# Editing an antibody Fv against a DUF2624 protein

The target is a DUF2624 domain-containing protein from Caldibacillus debilis, possibly just one domain of it. The binding site is mostly helical, draws on both ends of the chain, and mixes hydrophobic and charged side chains.

Target sequence: MGFLENLIQMKLKTATGKDVMKISRAFELGINEAAAEKIAAYLRKNPVNILNHSDRLKLVKEISRIAGEQPAKKIYRILSELTR

Starting Fv: VH: DVQLQESGPSLVKPSQTLSLTCSVTGDSGPNDVWSWIRKFPGNRLEYMGYVITKDNYGYNPSLKSRISITRDTSKNQYYLDLNSVTTEDTATYYCANTYQFYWGQGTLVTVSA VL: DIVLTQSPATLSVTPGNSVSLSCRASQSVKKWLHWYQQKSHESPRLLIKFASYLQSGIPSRFSGSGSGTDFTLSINSVETEDFGMYFCQQTFSFPPTFGGGTKLEIK

Computed backbone of the complex, before any changes:
């Protein structure tokens, strides 16, 4: 696991709604503040290893439920590309 | 949005400690990664190190034990201390947010007798 | 440390022409490579993150490609405000490292 990749992995455990909003703006995901907080709460409660494909799918499914399919598809593509 | 501003002396004598402050305004979050980077004359960039918490930090081995990066969360400030400087430490020093790739304006520090 | 080699060191171009800048890593950095522009007396500005993602507010004439060890920054139809220094940075291995830069100058 790479340097920045490790830092991001550690950040997921302490994610806040503001962190998710920063990611949403950085990648133009269109996630609103309420959805961002729900995603952050999920990340804090459910350990996610972004290098694990099954974990990525579970995360993306939850994001789809919370914020819709378009943000979830974008996040899936980004995570798949960064971990390849 | 986050804004970063370096401050500190512009002239330091050899063998002294170079001490710089990074002041952060805007929404920075308590677990952001704050870095110091310097640019030497001749356009060479060097990543110096980072701090997340008092117990979670990392330094470029090229700086050996000369470097310390710390934070004061109550002031939303981050600090660089570089010991035993020489003229080869003359550079423009930047603080930066690693996750969001924001850089401060930079401050030129000259090490000269 | 991972060495990033940028080429060419200097690139002279007439505005309106397109250019490509190269960054080669001494070992794979996967997609953890970023491109910055730095003009005289300014701080670096992020252009491209993670090899190919355009930073918000950066003109679409900038694009990035590559993975592993070979990366390219492309500027389609260079404008006068594009002249300056360009640096690549890897964040795959600690310490992060930077390329030596490419100076883009007017012909």
């Amino acid at each position: 696991m790479g340097f920045l990749e490790n830092l991001i992995q550690m950040k997921l455990k302490t994610a806040t709604g503001k962190d998710v909003m920063k990611i949403s703006r950085a990648f133009e995901l269109g996630i609103n503040e309420a959805a961002a907080e729900k995603i952050a709460a999920y990340l804090r409660k459910n350990p996610v290893n972004i290098l694990n494909h099954s974990d990525r799918l579970k995360l993306v499914k939850e994001i789809s439920r919370i914020a819709g399919e378009q943000p979830a598809k974008k996040i899936y593509r980004i995570l798949s590309e960064l971990t390849r | 949005d986050v804004q970063l501003q370096e401050s500190g002396p512009s002239l330091v004598k050899p063998s002294q400690t170079l001490s710089l402050t990074c002041s952060v305004t805007g929404d920075s979050g308590p677990n952001d990664v704050w870095s110091w980077i310097r640019k030497f004359p001749g356009n060479r960039l060097e990543y110096m190190g980072y701090v997340i918490t008092k117990d979670n930090y990392g330094y470029n081995p090229s700086l050996k034990s000369r470097i310390s990066i710390t934070r004061d969360t109550s002031k939303n400030q981050y600090y660089l201390d570089l010991n035993s400087v020489t003229t080869e430490d003359t550079a423009t020093y930047y603080c930066a947010n690693t996750y969001q790739f924001y850089w401060g304006q930079g401050t030129l520090v000259t090490v000269s007798a | 440390d991972i060495v990033l080699t940028q080429s060419p060191a200097t690139l002279s171009v007439t505005p309106g022409n397109s250019v490509s800048l190269s960054c080669r890593a001494s070992q794979s950095v996967k997609k953890w490579l970023h491109w910055y522009q730095q003009k005289s007396h300014e701080s670096p500005r992020l252009l491209i993150k993670f090899a190919s993602y355009l930073q918000s507010g950066i003109p679409s004439r900038f694009s990035g490609s590559g993975s592993g060890t070979d990366f390219t920054l492309s500027i389609n139809s260079v404008e006068t405000e594009d002249f300056g220094m360009y640096f690549c940075q890897q964040t795959f291995s600690f310490p992060p490292t930077f390329g030596g830069g490419t100076k883009l100058e007017i012909k």

All structures and binding effects here are computed, and none is measured in a laboratory.

H: and L: mark the binder's heavy and light chains, each numbered sequentially, and unprefixed residues belong to the target. Each step edits the incumbent, the best design so far, and is compared with it.

## Step 1: H:aspartate 27 to serine, L:phenylalanine 92 to lysine

With these edits, the binder is predicted to bind less avidly. H:Asp27 forms a salt bridge with Lys18 and a backbone hydrogen bond to Lys22, whereas neutral serine only grazes both. L:Lys92 preserves the contacts with Gly2 and Phe3, and H:Asn56 gains one with Met10, so the lost charge is the likelier cause. The starting design stays.

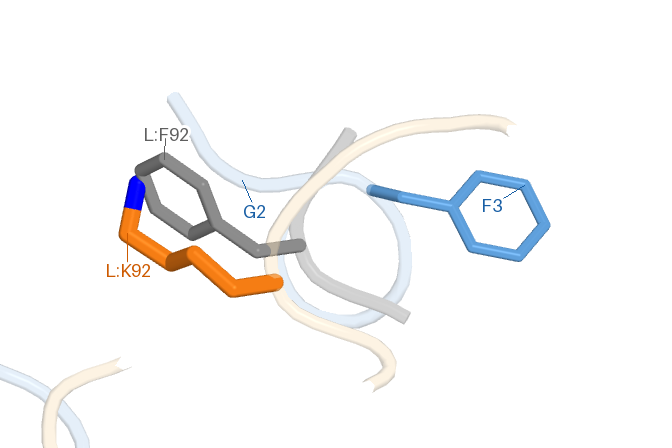
L:phenylalanine 92 to lysine beside Gly2 and Phe3, with the old side chain gray, the new one orange and target residues blue. Only one of the repeated predictions is pictured each time, with dashes for its possible hydrogen bonds; a bond that most other predictions lack is treated as absent in the text.

## Step 2: H:tyrosine 50 to tryptophan, L:phenylalanine 50 to tyrosine, L:phenylalanine 92 to tyrosine

Predicted affinity moves downward. H:Trp50 adds Leu7 to its contact with Phe3, L:Tyr50 adds Leu4 to Phe27 and Leu82, and L:Tyr92 keeps its partners. Only H:Tyr99's contact with Ile8 disappears, so the contacts explain little.

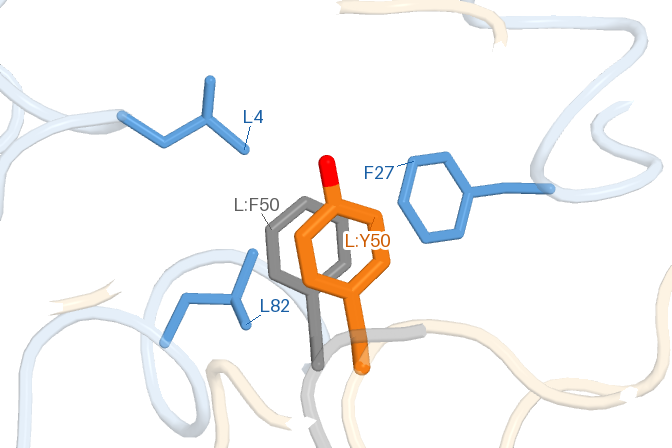
L:phenylalanine 50 to tyrosine, with Leu4, Phe27 and Leu82.

## Step 3: H:aspartate 27 to alanine, H:isoleucine 52 to valine, L:serine 52 to proline

Modelled binding deteriorates. Alanine cannot pair with Lys18 and forfeits the hydrogen bond to Lys22. The other edits remove only marginal contacts, which again points to the aspartate.

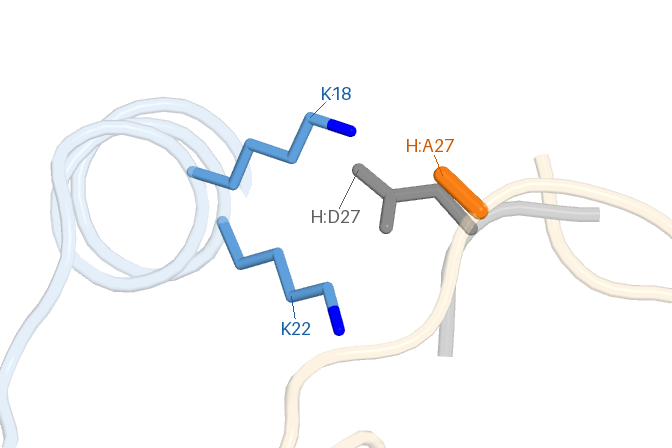
H:aspartate 27 to alanine, with Lys18 and Lys22.

## Step 4: L:tryptophan 32 to leucine, L:threonine 91 to isoleucine

This variant is predicted to engage the target less strongly than the incumbent. L:Trp32 lies against Leu4, Glu5 and Ile8 and hydrogen-bonds to the Leu82 backbone, while the smaller leucine reaches only Leu4. L:Ile91 loses the main-chain hydrogen bond with Leu4, and H:Tyr99 lets go of Leu7 and Ile8, suggesting a wider loosening.

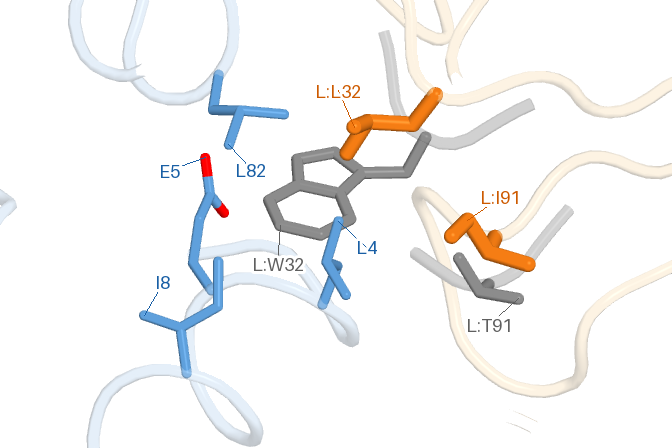
L:tryptophan 32 to leucine and L:threonine 91 to isoleucine, with Leu4, Glu5, Ile8 and Leu82.

## Step 5: L:lysine 30 to arginine, L:tryptophan 32 to phenylalanine

The edited binder is expected to bind more avidly, and it becomes the incumbent. L:Lys30 only skims Thr83 and Arg84, but arginine's branched tip makes a salt bridge with Glu5 and hydrogen bonds to the backbones of Leu82 and Arg84. L:Phe32 retains Leu4 and Glu5 while giving up Ile8 and the Leu82 bond, a loss the arginine plausibly more than repays.

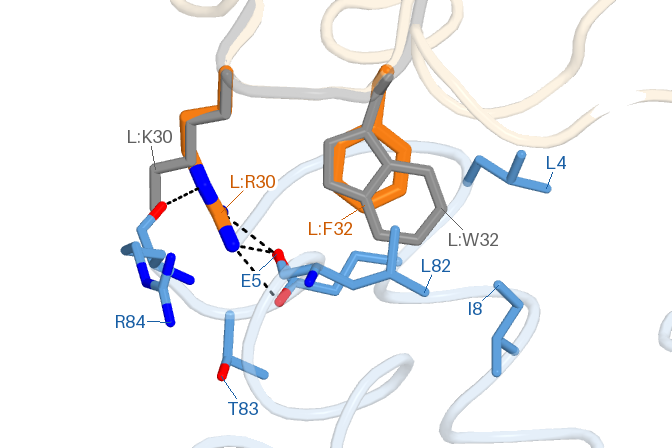
L:tryptophan 32 to phenylalanine and L:lysine 30 to arginine, with Leu4, Glu5, Ile8, Leu82 and Arg84.

## Step 6: H:tyrosine 50 to arginine, L:phenylalanine 32 to serine, L:phenylalanine 94 to tyrosine

Computed affinity falls sharply, and no reliable binding pose emerges. In the incumbent, H:Tyr50 and L:Phe94 flank Phe3 while L:Phe32 covers Leu4 and Glu5. Charged or more polar replacements probably suit this oily patch poorly, though none can be blamed alone.

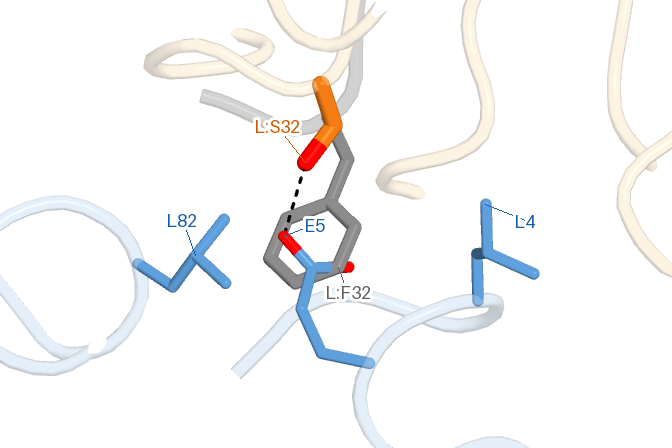
L:phenylalanine 32 to serine, with Leu4, Glu5 and Leu82.

## Step 7: H:glycine 29 to serine, H:asparagine 31 to aspartate, L:serine 56 to tyrosine

Predicted binding improves, and all three edits are carried forward. H:Ser29 offers Lys11 a hydrogen bond where glycine had no steady contact. H:Asp31 keeps the hydrogen bond to Thr14 and adds a salt bridge with Lys11, though it replaces H:Asp32 as the acid close to Asp19. L:Tyr56 merely brushes Arg25 and Glu28, and H:Tyr99 leaves Leu4, so the gain likely comes from surrounding Lys11 with oxygen atoms.

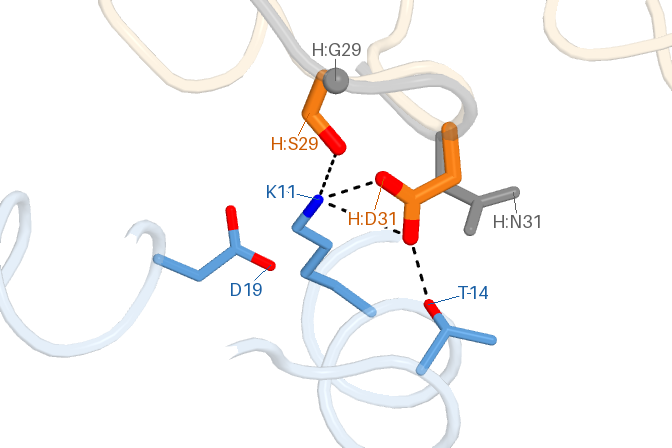
H:asparagine 31 to aspartate and H:glycine 29 to serine, with Lys11, Thr14 and Asp19.

## Step 8: L:phenylalanine 50 to methionine, L:tyrosine 53 to tryptophan, L:tyrosine 56 to phenylalanine

This variant is predicted to engage far less strongly than the incumbent. L:Met50 keeps Leu82 but loses Leu4 and Phe27. L:Trp53 reaches Arg77 but drops the tyrosine's hydrogen bond to Glu81, and H:Asp32 loses its salt bridge with Lys11. New contacts from L:Phe56 to Glu28 and L:Phe32 to Leu82 apparently cannot compensate.

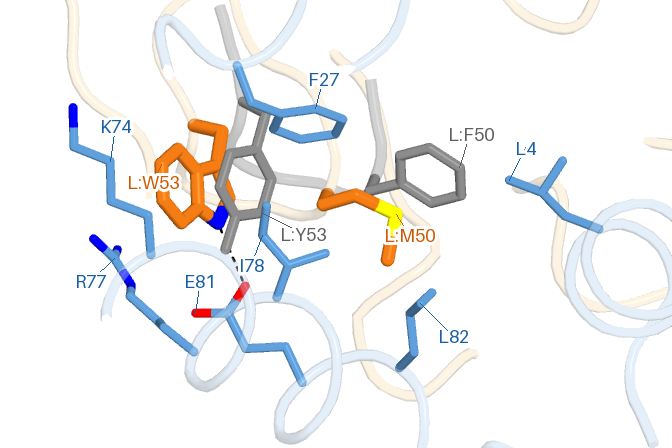
L:tyrosine 53 to tryptophan and L:phenylalanine 50 to methionine, with Leu4, Phe27, Arg77, Ile78, Glu81 and Leu82.

## Step 9: L:phenylalanine 32 to leucine, L:threonine 91 to proline

With this pair, the binder is predicted to bind less avidly. L:Leu32 still touches Leu4 and Glu5, and L:Pro91 retains its packing and main-chain bond with Leu4. The contacts leave the decline unexplained, although a flat ring may fit position 32 better.

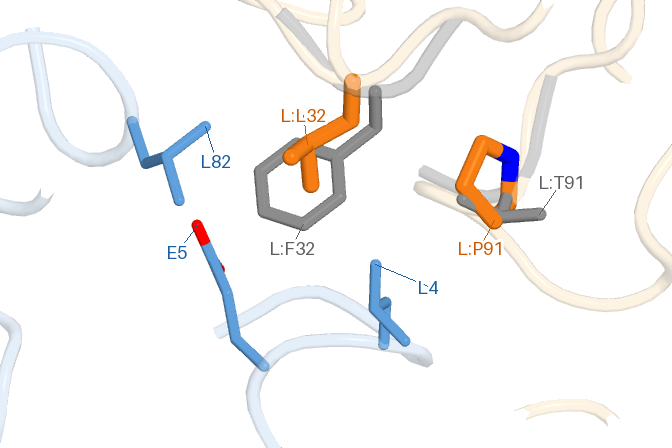
L:phenylalanine 32 to leucine and L:threonine 91 to proline, with Leu4, Glu5 and Leu82.

## Step 10: H:aspartate 27 to proline, H:serine 29 to proline, L:phenylalanine 92 to tyrosine

Modelled affinity moves steeply downward. H:Pro27 loses Lys18 and Lys22, while H:Pro29 and H:Asp32 both lose their bonds to Lys11. Proline has no polar side chain and restricts the backbone, so two may distort this loop. L:Tyr92 holds its contacts, and L:Arg30 picks up Thr83.

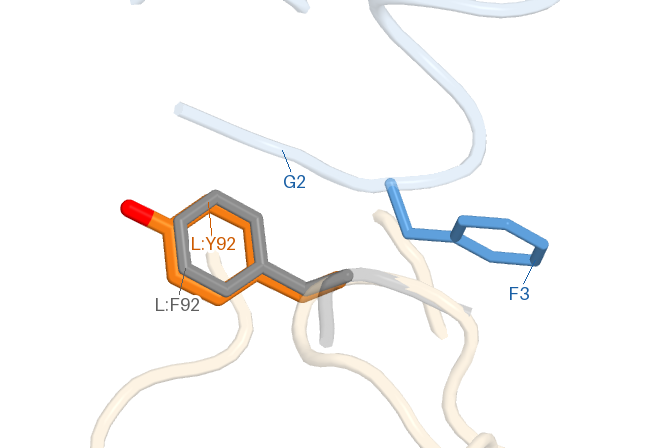
L:phenylalanine 92 to tyrosine, with Gly2 and Phe3.

## Step 11: H:aspartate 27 to phenylalanine, L:lysine 31 to leucine, L:phenylalanine 94 to valine

Predicted binding deteriorates badly, leaving no trustworthy pose. The edits remove the acid facing Lys18, a lysine skimming Glu81 and Leu82, and a ring against Phe3. Weakening separate patches together may be too much.

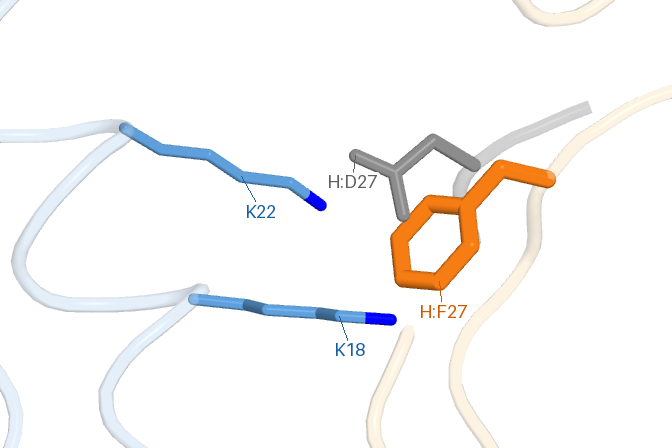
H:aspartate 27 to phenylalanine, with Lys18 and Lys22.

## Step 12: H:threonine 98 to serine, L:lysine 49 to tyrosine, L:tyrosine 53 to aspartate

This variant is expected to engage much less strongly, and its placement is uncertain. In the incumbent, framework residue L:Lys49 hydrogen-bonds to the Ala26 backbone and rests on Phe27, while L:Tyr53 covers Phe27 and Ile78 and bonds to Glu81. Aspartate would shed that packing and might repel Glu81. H:Thr98 only grazes Leu4 and Leu7, making it a weaker suspect.

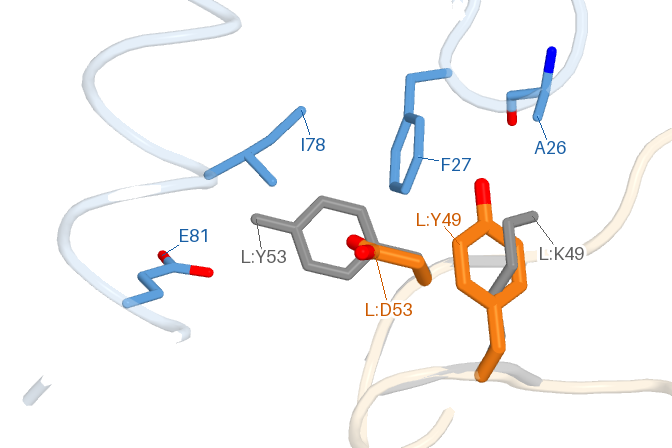
L:tyrosine 53 to aspartate and L:lysine 49 to tyrosine, overlaid on the incumbent's pose with Ala26, Phe27, Ile78 and Glu81.

## Step 13: H:tyrosine 50 to leucine, H:tyrosine 99 to methionine, L:tyrosine 56 to arginine

The edited binder is expected to bind less avidly. H:Met99 touches Leu7 and Ile8 but loses Lys11 and the tyrosine's hydrogen bond to the Leu7 backbone. L:Arg56 brings positive charge against Arg25, and H:Leu50 still meets Phe3. The lost bond and the repulsion could both contribute.

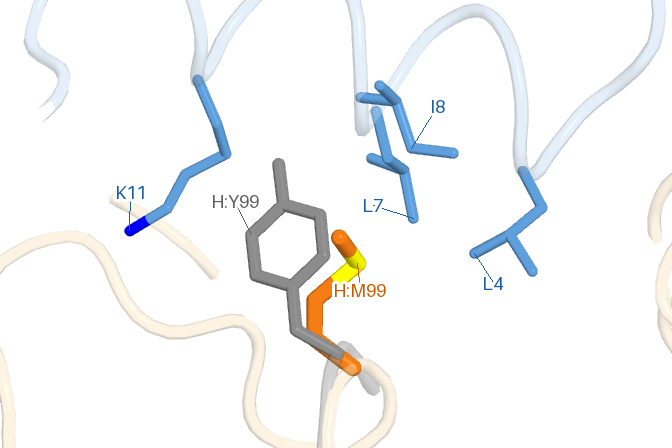
H:tyrosine 99 to methionine, with Leu4, Leu7, Ile8 and Lys11.

## Step 14: H:aspartate 27 to glycine, H:isoleucine 52 to phenylalanine

Computed affinity moves downward. Glycine abandons Lys18 and only brushes Lys22, while H:Phe52 remains peripheral near Met10. H:Ser29 and H:Asp31 lose their hydrogen bonds to Lys11 and Thr14 respectively, though H:Asp31 gains a backbone bond to Lys11. The loop may shift without its anchor.

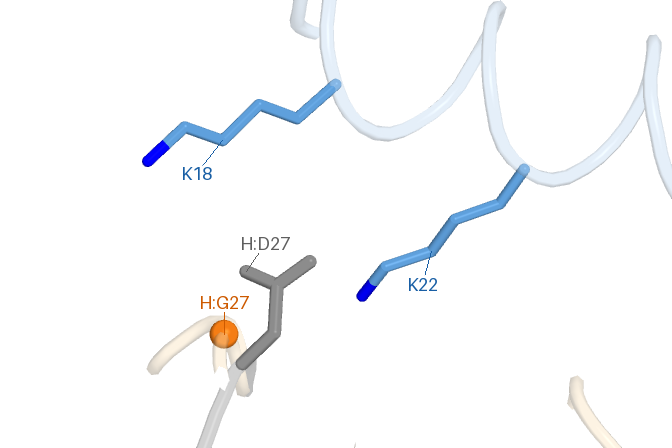
H:aspartate 27 to glycine, with Lys18 and Lys22.

## Step 15: H:aspartate 27 to tryptophan, H:tyrosine 99 to valine, L:leucine 54 to tyrosine

Predicted binding deteriorates greatly. H:Trp27 lies against Lys18 and Lys22 without the salt bridge or hydrogen bond, and H:Val99 keeps only its packing with Leu7. L:Tyr54 remains marginal at Ala26, and L:Lys31 nears the like-charged Arg84. Nonpolar contact seems a poor substitute for the lost bonds.

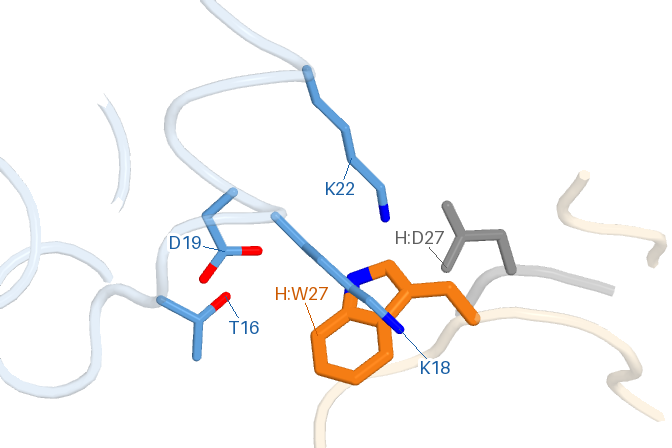
H:aspartate 27 to tryptophan, with Thr16, Lys18, Asp19 and Lys22.

## Step 16: H:lysine 54 to proline, H:glutamine 100 to glutamate, L:serine 93 to histidine

This variant is predicted to engage more strongly and becomes the incumbent. H:Gln100 only grazes Lys22, whereas the similarly shaped but charged glutamate settles against it in a salt bridge. That is the likeliest source of the gain, since position H:54 has no steady contact and L:93 only skims Phe3, before and after. L:Arg30 also gains Thr83.

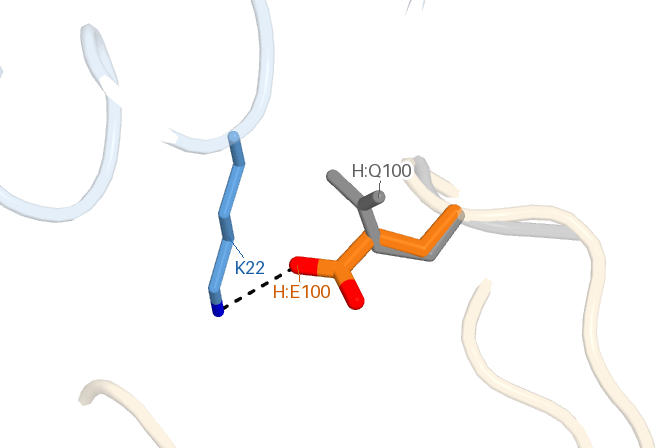
H:glutamine 100 to glutamate, with Lys22.

## Step 17: H:tyrosine 50 to tryptophan, H:tyrosine 57 to phenylalanine, H:phenylalanine 101 to leucine

With these edits, the binder is predicted to bind much as before, so the incumbent stays. H:Trp50 keeps Phe3 and adds Leu7, H:Leu101 loses Leu4, and position H:57 remains out of contact. The gain and loss may cancel, or both may be minor.

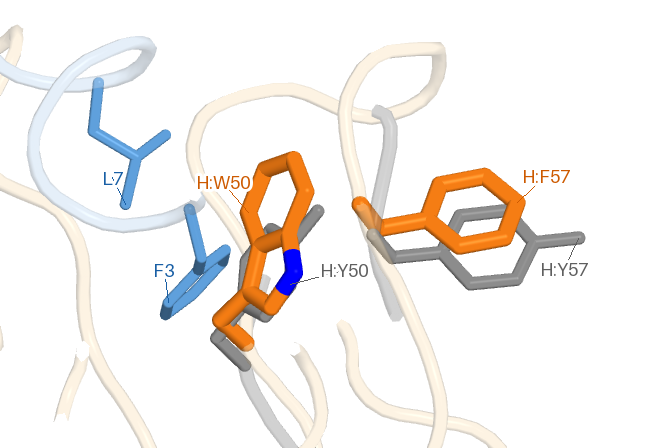
H:tyrosine 50 to tryptophan and H:tyrosine 57 to phenylalanine, with Phe3 and Leu7.

## Step 18: H:tyrosine 50 to tryptophan, H:tyrosine 57 to phenylalanine, L:tyrosine 56 to serine

Predicted affinity hardly moves, and the incumbent is kept. H:Trp50 meets only Phe3, as tyrosine does, H:Phe57 stays clear, and L:Ser56 gives up a faint touch on Arg25. This suggests that the heavy-chain edits supplied the gain in step 7.

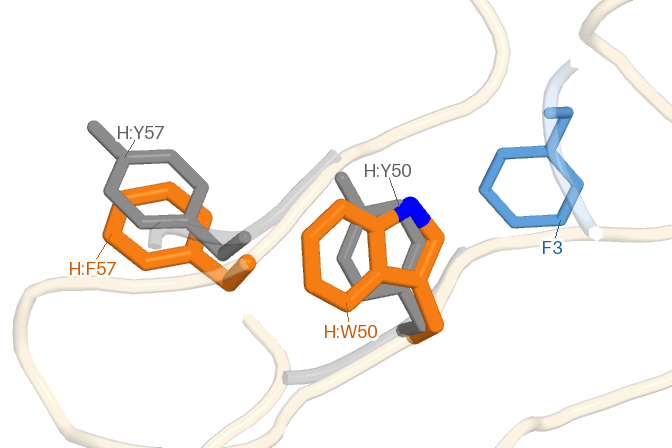
H:tyrosine 50 to tryptophan and H:tyrosine 57 to phenylalanine, with Phe3.

## The resulting design

The best design is that of step 16, which also carries the edits of steps 5 and 7. It is predicted to bind far better than the start, with a confidently modelled interface.

Final Fv: VH: DVQLQESGPSLVKPSQTLSLTCSVTGDSSPDDVWSWIRKFPGNRLEYMGYVITPDNYGYNPSLKSRISITRDTSKNQYYLDLNSVTTEDTATYYCANTYEFYWGQGTLVTVSA VL: DIVLTQSPATLSVTPGNSVSLSCRASQSVRKFLHWYQQKSHESPRLLIKFASYLQYGIPSRFSGSGSGTDFTLSINSVETEDFGMYFCQQTFHFPPTFGGGTKLEIK

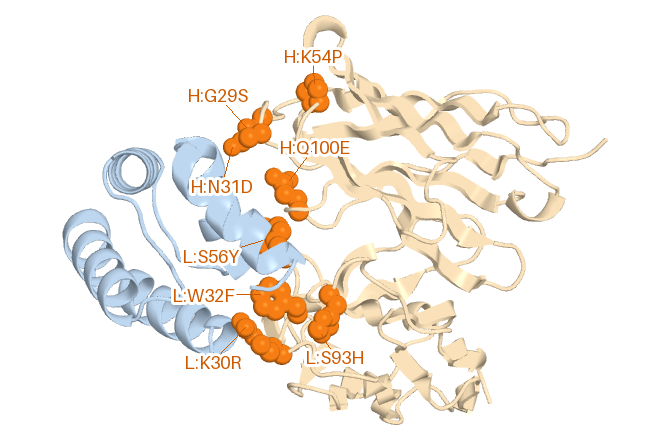
The whole final complex, with the target pale blue, the binder pale orange and side chains that differ from the start as orange spheres.

## What this target wants

The predictions favor acids facing the target's lysines: H:Asp27 for Lys18, H:Glu100 for Lys22, and H:Asp31 and H:Asp32, helped by H:Ser29, for Lys11. They also favor L:Arg30, which links Glu5 to the Leu82 backbone.

The hydrophobic surface appears to want rings: tyrosine or tryptophan at H:50 and L:Phe94 on Phe3, L:Phe32 on Leu4, and L:Phe50 on Phe27 and Leu82. H:Tyr99 and L:Tyr53 combine packing with hydrogen bonds to Leu7 and Glu81 respectively. L:Thr91 and L:Phe92 pair with the target's backbone, as does L:Lys49.

The predictions argue against replacing H:Asp27, trading these rings for small or charged side chains, and placing like charges beside Arg25 or Glu81. Extra bulk or contact alone shows no predicted benefit. Because every step combines edits, these preferences for single positions remain inferences.